Biochemist: The target is the uncharacterized protein YhcO from Escherichia coli O157:H7.

Target sequence: MNIYTFDFDEIESQEDFYRDFSQTFGLAKDKVRDLDSLWDVLMNDVLPLPLEIEFVHLGEKTRRRFGALILLFDEAEEELEGHLRFNVRH

Starting minibinder: PSAEEIRIEKTLAEIEGLIGDLKSEIAKTAEKGDSDKVRKEIKENESEIDDLLKVRKRLLEKLAQ

Predicted starting complex, target first:
């Protein structure tokens, strides 16, 4: 299982995350641009499952700013029955 | 209630807490004055609330199934 790590010391905005995510998975420009399009990508067999996504270096302010993103990945892990795994590390 | 319903209800409660925290932060940020930095920070927090409401809506629809 491949592990894909996103470093929130370097990711400052939602746009930064979507850019990094798209580059990581070789997705076309504008394929992932908001939570709705991200959810569609996660649910529609676009990514090479099984895989793990890992967020690192989340501080207090960053957790508040990216709370919806974190919860979306938690929900996706449940919907995909663990074929997508999601972990947050401090 | 089922284990899934308990998990969803726990997440819904967490969303309400996050929204409350963001609203409090917006109010505190607005007290700092009226600058481009203040406006940007408020807009970013308001955008996060909107995103949390989208997650909340999906979970409520799941509970209604």
């Amino acid at each position: 299982m491949n592990i894909y790590t996103f470093d929130f010391d370097e990711i400052e905005s939602q746009e930064d995350f979507y850019r990094d995510f798209s580059q990581t998975f070789g997705l076309a420009k504008d394929k992932v641009r908001d939570l709705d399009s991200l959810w569609d990508v996660l649910m529609n067999d676009v990514l090479p499952l099984p895989l793990e996504i890992e967020f690192v270096h989340l501080g207090e302010k960053t957790r508040r700013r990216f709370g919806a993103l974190i919860l979306l990945f938690d929900e996706a892990e449940e919907e995909l029955e663990g074929h997508l795994r999601f972990n947050v590390r401090h | 209630p089922s284990a899934e319903e308990i998990r969803i209800e726990k997440t819904l409660a967490e969303i309400e807490g996050l929204i409350g925290d963001l609203k409090s932060e917006i109010a505190k940020t607005a007290e700092k004055g009226d600058s481009d930095k203040v406006r940007k920070e408020i807009k970013e927090n308001e955008s996060e609330i909107d995103d949390l409401l989208k997650v909340r809506k999906r979970l409520l629809e799941k509970l209604a199934q």

Structural biologist: All structures and binding outcomes here are computed predictions, not measurements.

Biochemist: What do the binder edits D51N and R58L do?

Structural biologist: They are predicted to boost binding, making this design the current lead. On helix 2, position 51 stays against target L35. L58 keeps arginine's contact with target W39 but gives up target E75, which now forms salt bridges with binder R7 and K62. Leucine plausibly suits the tryptophan ring, though either edit could be responsible.

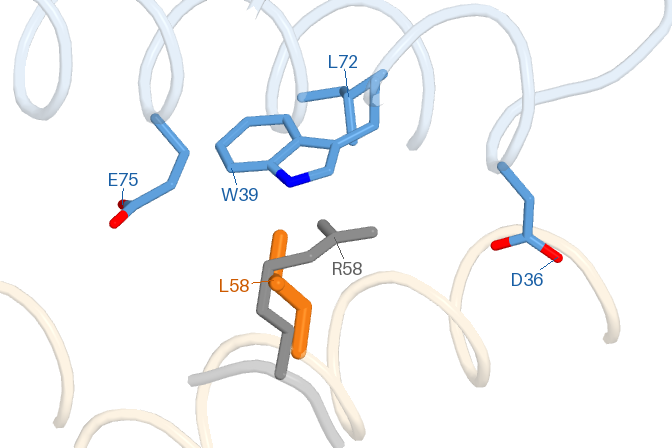
R58L near target D36, W39, L72 and E75, with the old side chain gray, the new orange and target residues blue. Only one of the repeated predictions is pictured each time, with dashes for its possible hydrogen bonds; the discussion ignores those that don't recur across predictions.

Biochemist: What about D21Y with D36P in the binder?

Structural biologist: Predicted binding hardly changes, so neither is kept. On helix 1, Y21 and nearby L18 gain contact with target R64, without evident benefit. Binder position 36 makes no lasting target contact either way.

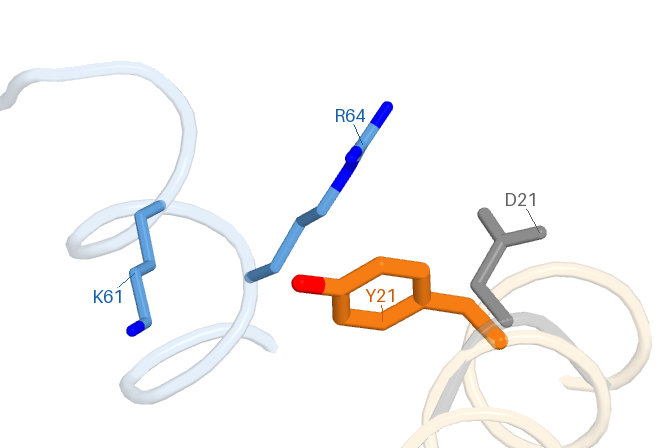
D21Y beside target K61 and R64.

Biochemist: And E14L, on helix 1?

Structural biologist: The modelled interaction stays about the same, and the current lead stands. Both side chains only graze target L71, so leucine probably buries little extra surface.

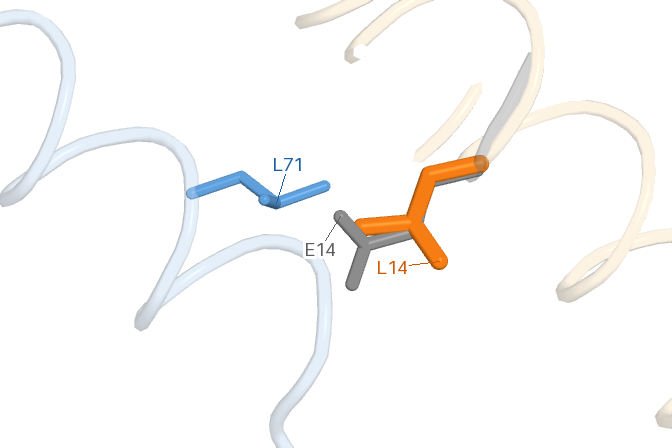
E14L near target L71.

Biochemist: How do I15V and N51L fare?

Structural biologist: This design is predicted to bind worse and is dropped. L51 keeps target L35 and adds Q14, but the shorter V15 on helix 1 scarcely reaches target L71, and binder L59 loses target E75. Lost packing may be the cost, though the edits aren't separated.

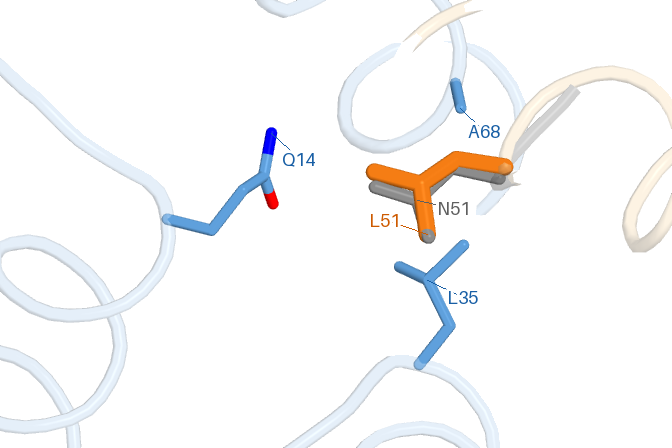
N51L among target Q14, L35 and A68.

Biochemist: What happens with L58F and K62Y?

Structural biologist: The modelled interaction gets much weaker, so both are discarded. F58 leaves target W39 for D36 and L72. Further along helix 2, Y62 takes over W39 but lacks lysine's salt bridges to target E75 and E79. Removing a positive charge beside those acids is a likely contributor.

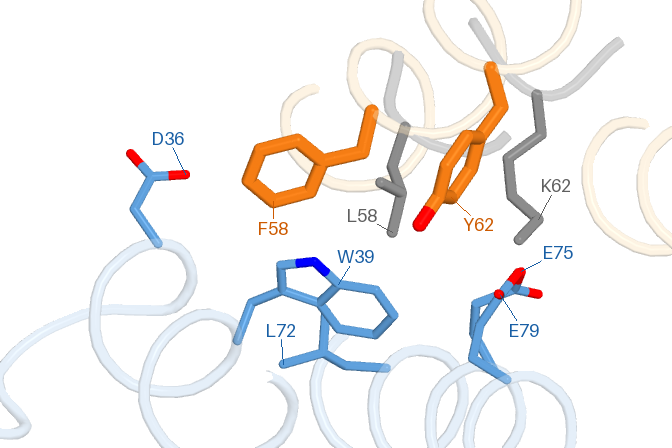
K62Y and L58F with target D36, W39, L72, E75 and E79.

Biochemist: And D21Y alone?

Structural biologist: It is predicted to bind about as well as the current lead, which stays. Unlike aspartate, tyrosine rests against target R64, as binder L18 now does. Hydrogen bonds form to target Q14 and R65, while binder E44 loses its packing against R65.

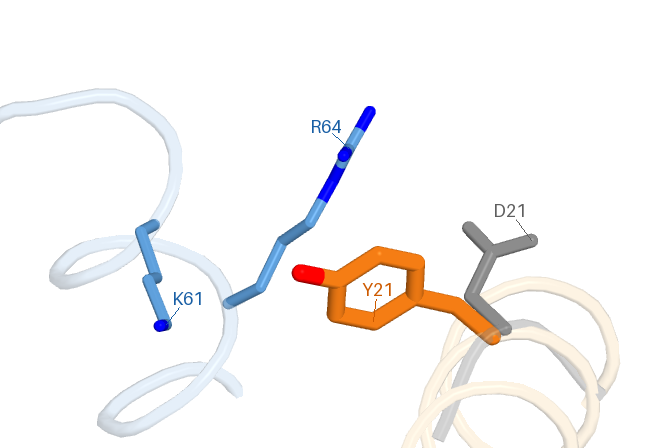
D21Y with target K61 and R64.

Biochemist: What does K10G do?

Structural biologist: Predicted binding holds level, and the edit isn't adopted. Neither residue at this helix 1 position engages the target. Glycine generally destabilizes helices, but no penalty shows here.

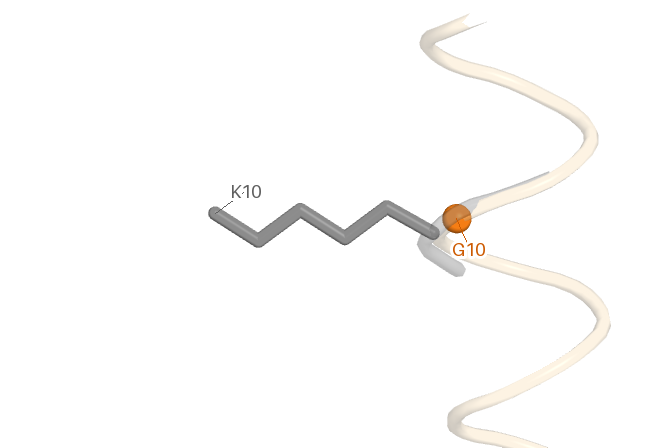
K10G, with no target residue close enough to draw.

Biochemist: How about L22H with K43A?

Structural biologist: The pair is predicted to bind slightly better and joins the current lead. On helix 1, L22 only brushes target R64, whereas H22 hydrogen-bonds to its backbone. Position 43 on helix 2 has no stable target contact before or after, so the new bond is a plausible explanation, although untested alone.

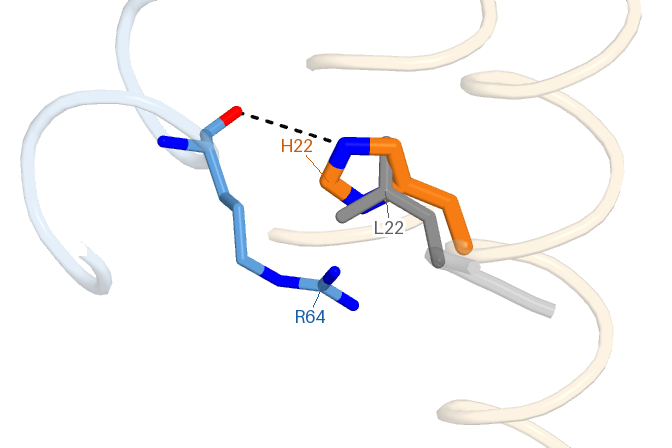
L22H beside target R64.

Biochemist: What about binder edits A3P and D36P?

Structural biologist: They leave the modelled interaction essentially unchanged and aren't retained. These positions, one in each helix, make no persistent target contact with or without proline.

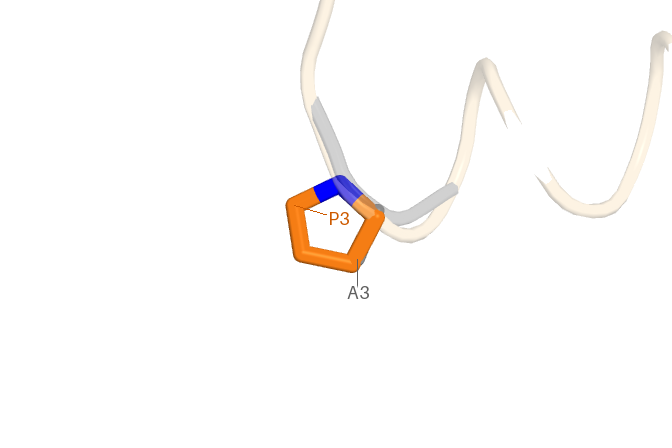
A3P, with no target residue within drawing range.

Biochemist: And L58M?

Structural biologist: Predicted binding is similar, so leucine stays. Methionine holds target W39 and also reaches L72 and E75, but binder K54 loses its salt bridge to target D36, and binder K62 packs less against E75. Gains and losses may cancel.

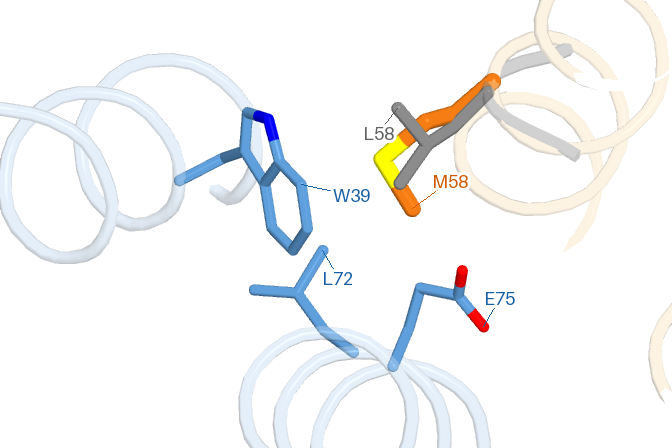
L58M with target W39, L72 and E75.

Biochemist: What comes of L58R with K62H?

Structural biologist: Together they are predicted to diminish binding, and the current lead remains. R58 still lies against target W39, but H62 loses the salt bridges to target E75 and E79, and binder K54 loses its own to target D36. Histidine, shorter and mostly neutral, probably replaces lysine poorly, though R58 may contribute.

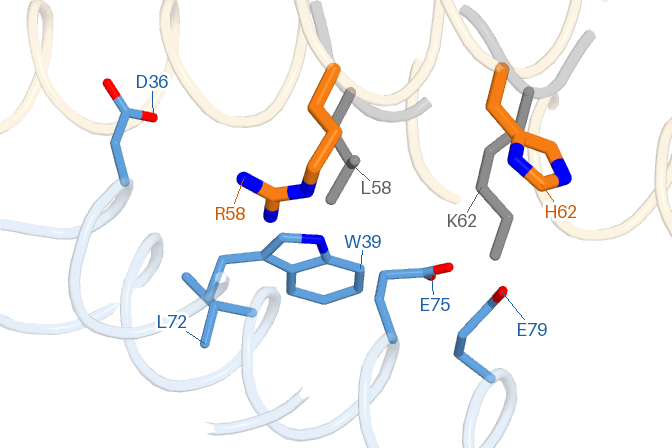
L58R and K62H near target D36, W39, L72, E75 and E79.

Biochemist: How does E48M, on helix 2, compare?

Structural biologist: It makes little difference to predicted binding and is set aside. Methionine keeps contact with target R65 but loses glutamate's hydrogen bonds to the backbone of target G67 and A68. New packing, binder T11 on target L71 and binder L18 on target R64, may compensate.

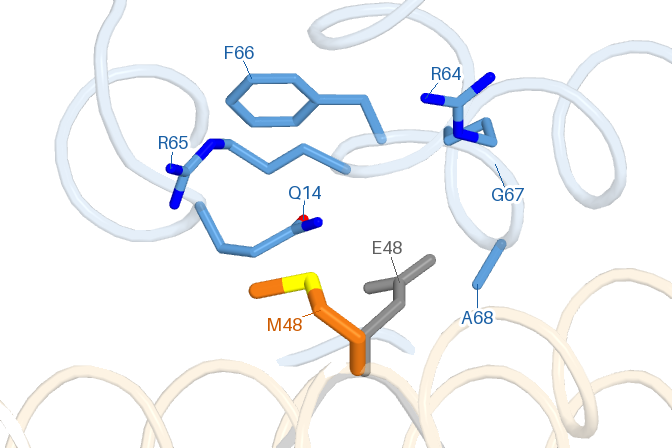
E48M among target Q14, R64, R65, F66, G67 and A68.

Biochemist: And L58I?

Structural biologist: The modelled interaction is about as strong, so L58 remains. Isoleucine offers target W39 a similar hydrophobic surface. A little packing is gained elsewhere, while the salt bridge from binder K54 to target D36 disappears.

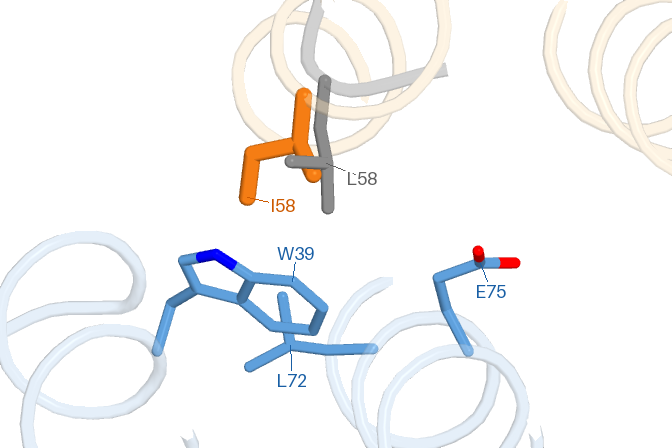
L58I near target W39, L72 and E75.

Biochemist: What do R7Y and L59S do?

Structural biologist: The modelled interaction gets weaker, and neither is carried forward. On helix 1, Y7 still touches target E78 and hydrogen-bonds to the backbone of target D74, but arginine's salt bridges to E75 and E78 are gone. On helix 2, S59 trades packing against target E75 for a hydrogen bond. These bonds apparently cannot replace the lost charge and bulk.

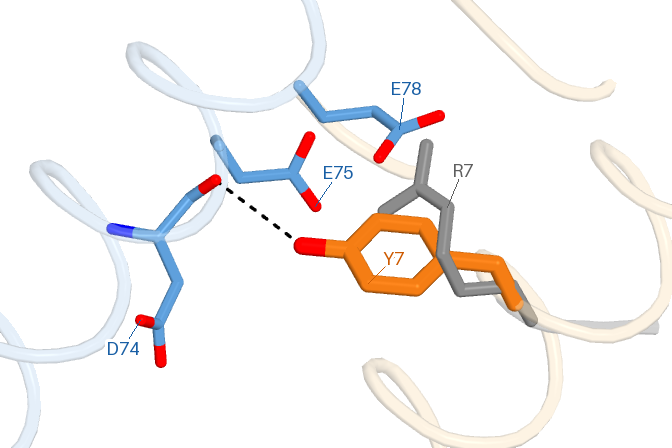
R7Y beside target D74, E75 and E78.

Biochemist: What about K54N with K62R?

Structural biologist: That design is predicted to bind worse, so both lysines stay. On helix 2, N54 touches target L35 and swaps the salt bridge with target D36 for a hydrogen bond. R62 still pairs with target E79 but leaves E75 for W39. Either lost charge pair could matter.

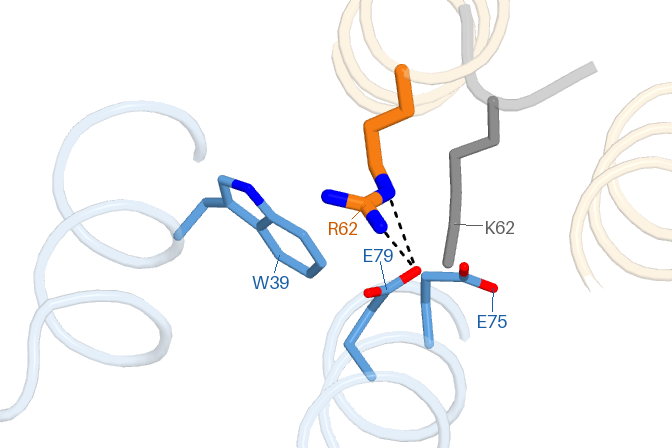
K62R with target W39, E75 and E79.

Biochemist: And K28E?

Structural biologist: Predicted binding barely moves, leaving the current lead in place. This helix 1 position has no regular target partner, which probably explains why reversing its charge is tolerated.

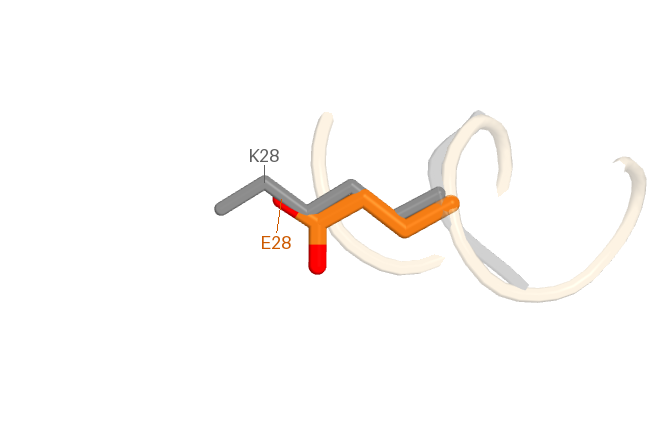
K28E, with no target residue near enough to show.

Biochemist: What does D21Y do with H22 and A43 present?

Structural biologist: Here it is predicted to boost binding slightly, and it enters the current lead. D21 only skims target R64, whereas Y21 and binder L18 settle against it, and binder E48 hydrogen-bonds to target Q14. Aromatic rings often pair well with arginine, and neighbouring H22 may help. However, these contacts also appear with D21Y earlier, so they don't explain the different outcome.

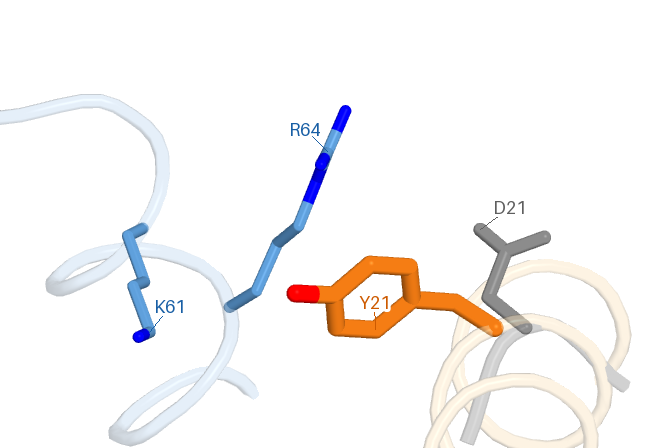
D21Y next to target K61 and R64.

Biochemist: How do S2T and D50A fare?

Structural biologist: The modelled interaction is much the same, and neither is kept. Position 2, in a loop, and position 50, on helix 2, form no sustained target contacts before or after.

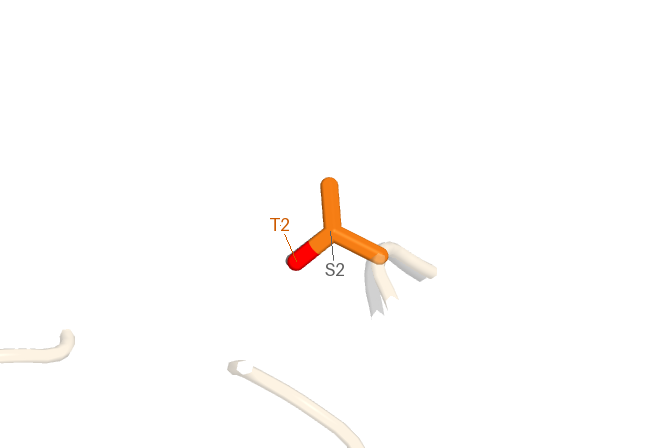
S2T, with no target residue close enough to appear.

Biochemist: Which design comes out best overall?

Structural biologist: The one carrying D21Y, L22H, K43A, D51N and R58L. It is predicted to bind far better than the start, and its interface is modelled with confidence.

Its sequence: PSAEEIRIEKTLAEIEGLIGYHKSEIAKTAEKGDSDKVRKEIAENESEIDNLLKVRKLLLEKLAQ

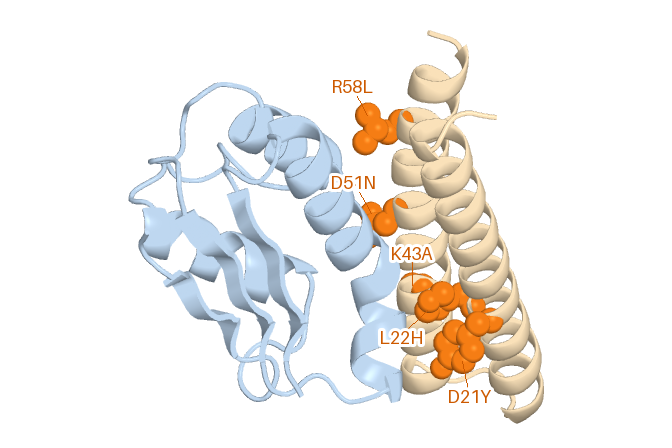
The whole complex, with the target pale blue, the binder pale orange and side chains that differ from the start as orange spheres.

Biochemist: So what does this target want from a binder?

Structural biologist: The predictions favor positive charges facing the target's acids: binder R7 at E75 and E78, binder K62 at E75 and E79, and binder K54 at D36, although that bridge is sometimes lost without cost. Against target W39, they favor an aliphatic residue at binder position 58, with leucine, isoleucine and methionine about equal.

Packing fills out the interface: binder T11 and I15 on target L71, binder L52 and V55 on target A68, binder N51 on target L35, and binder L59 on target E75. Around target R64, binder Y21 and H22 accompany small predicted gains. Binder E48 supplies hydrogen bonds, but methionine is tolerated there.

The predictions disfavor designs that replace binder R7 or K62, shrink I15 or L59, or put phenylalanine at 58, though each warning comes from paired edits. Edits confined to positions away from the interface make little predicted difference.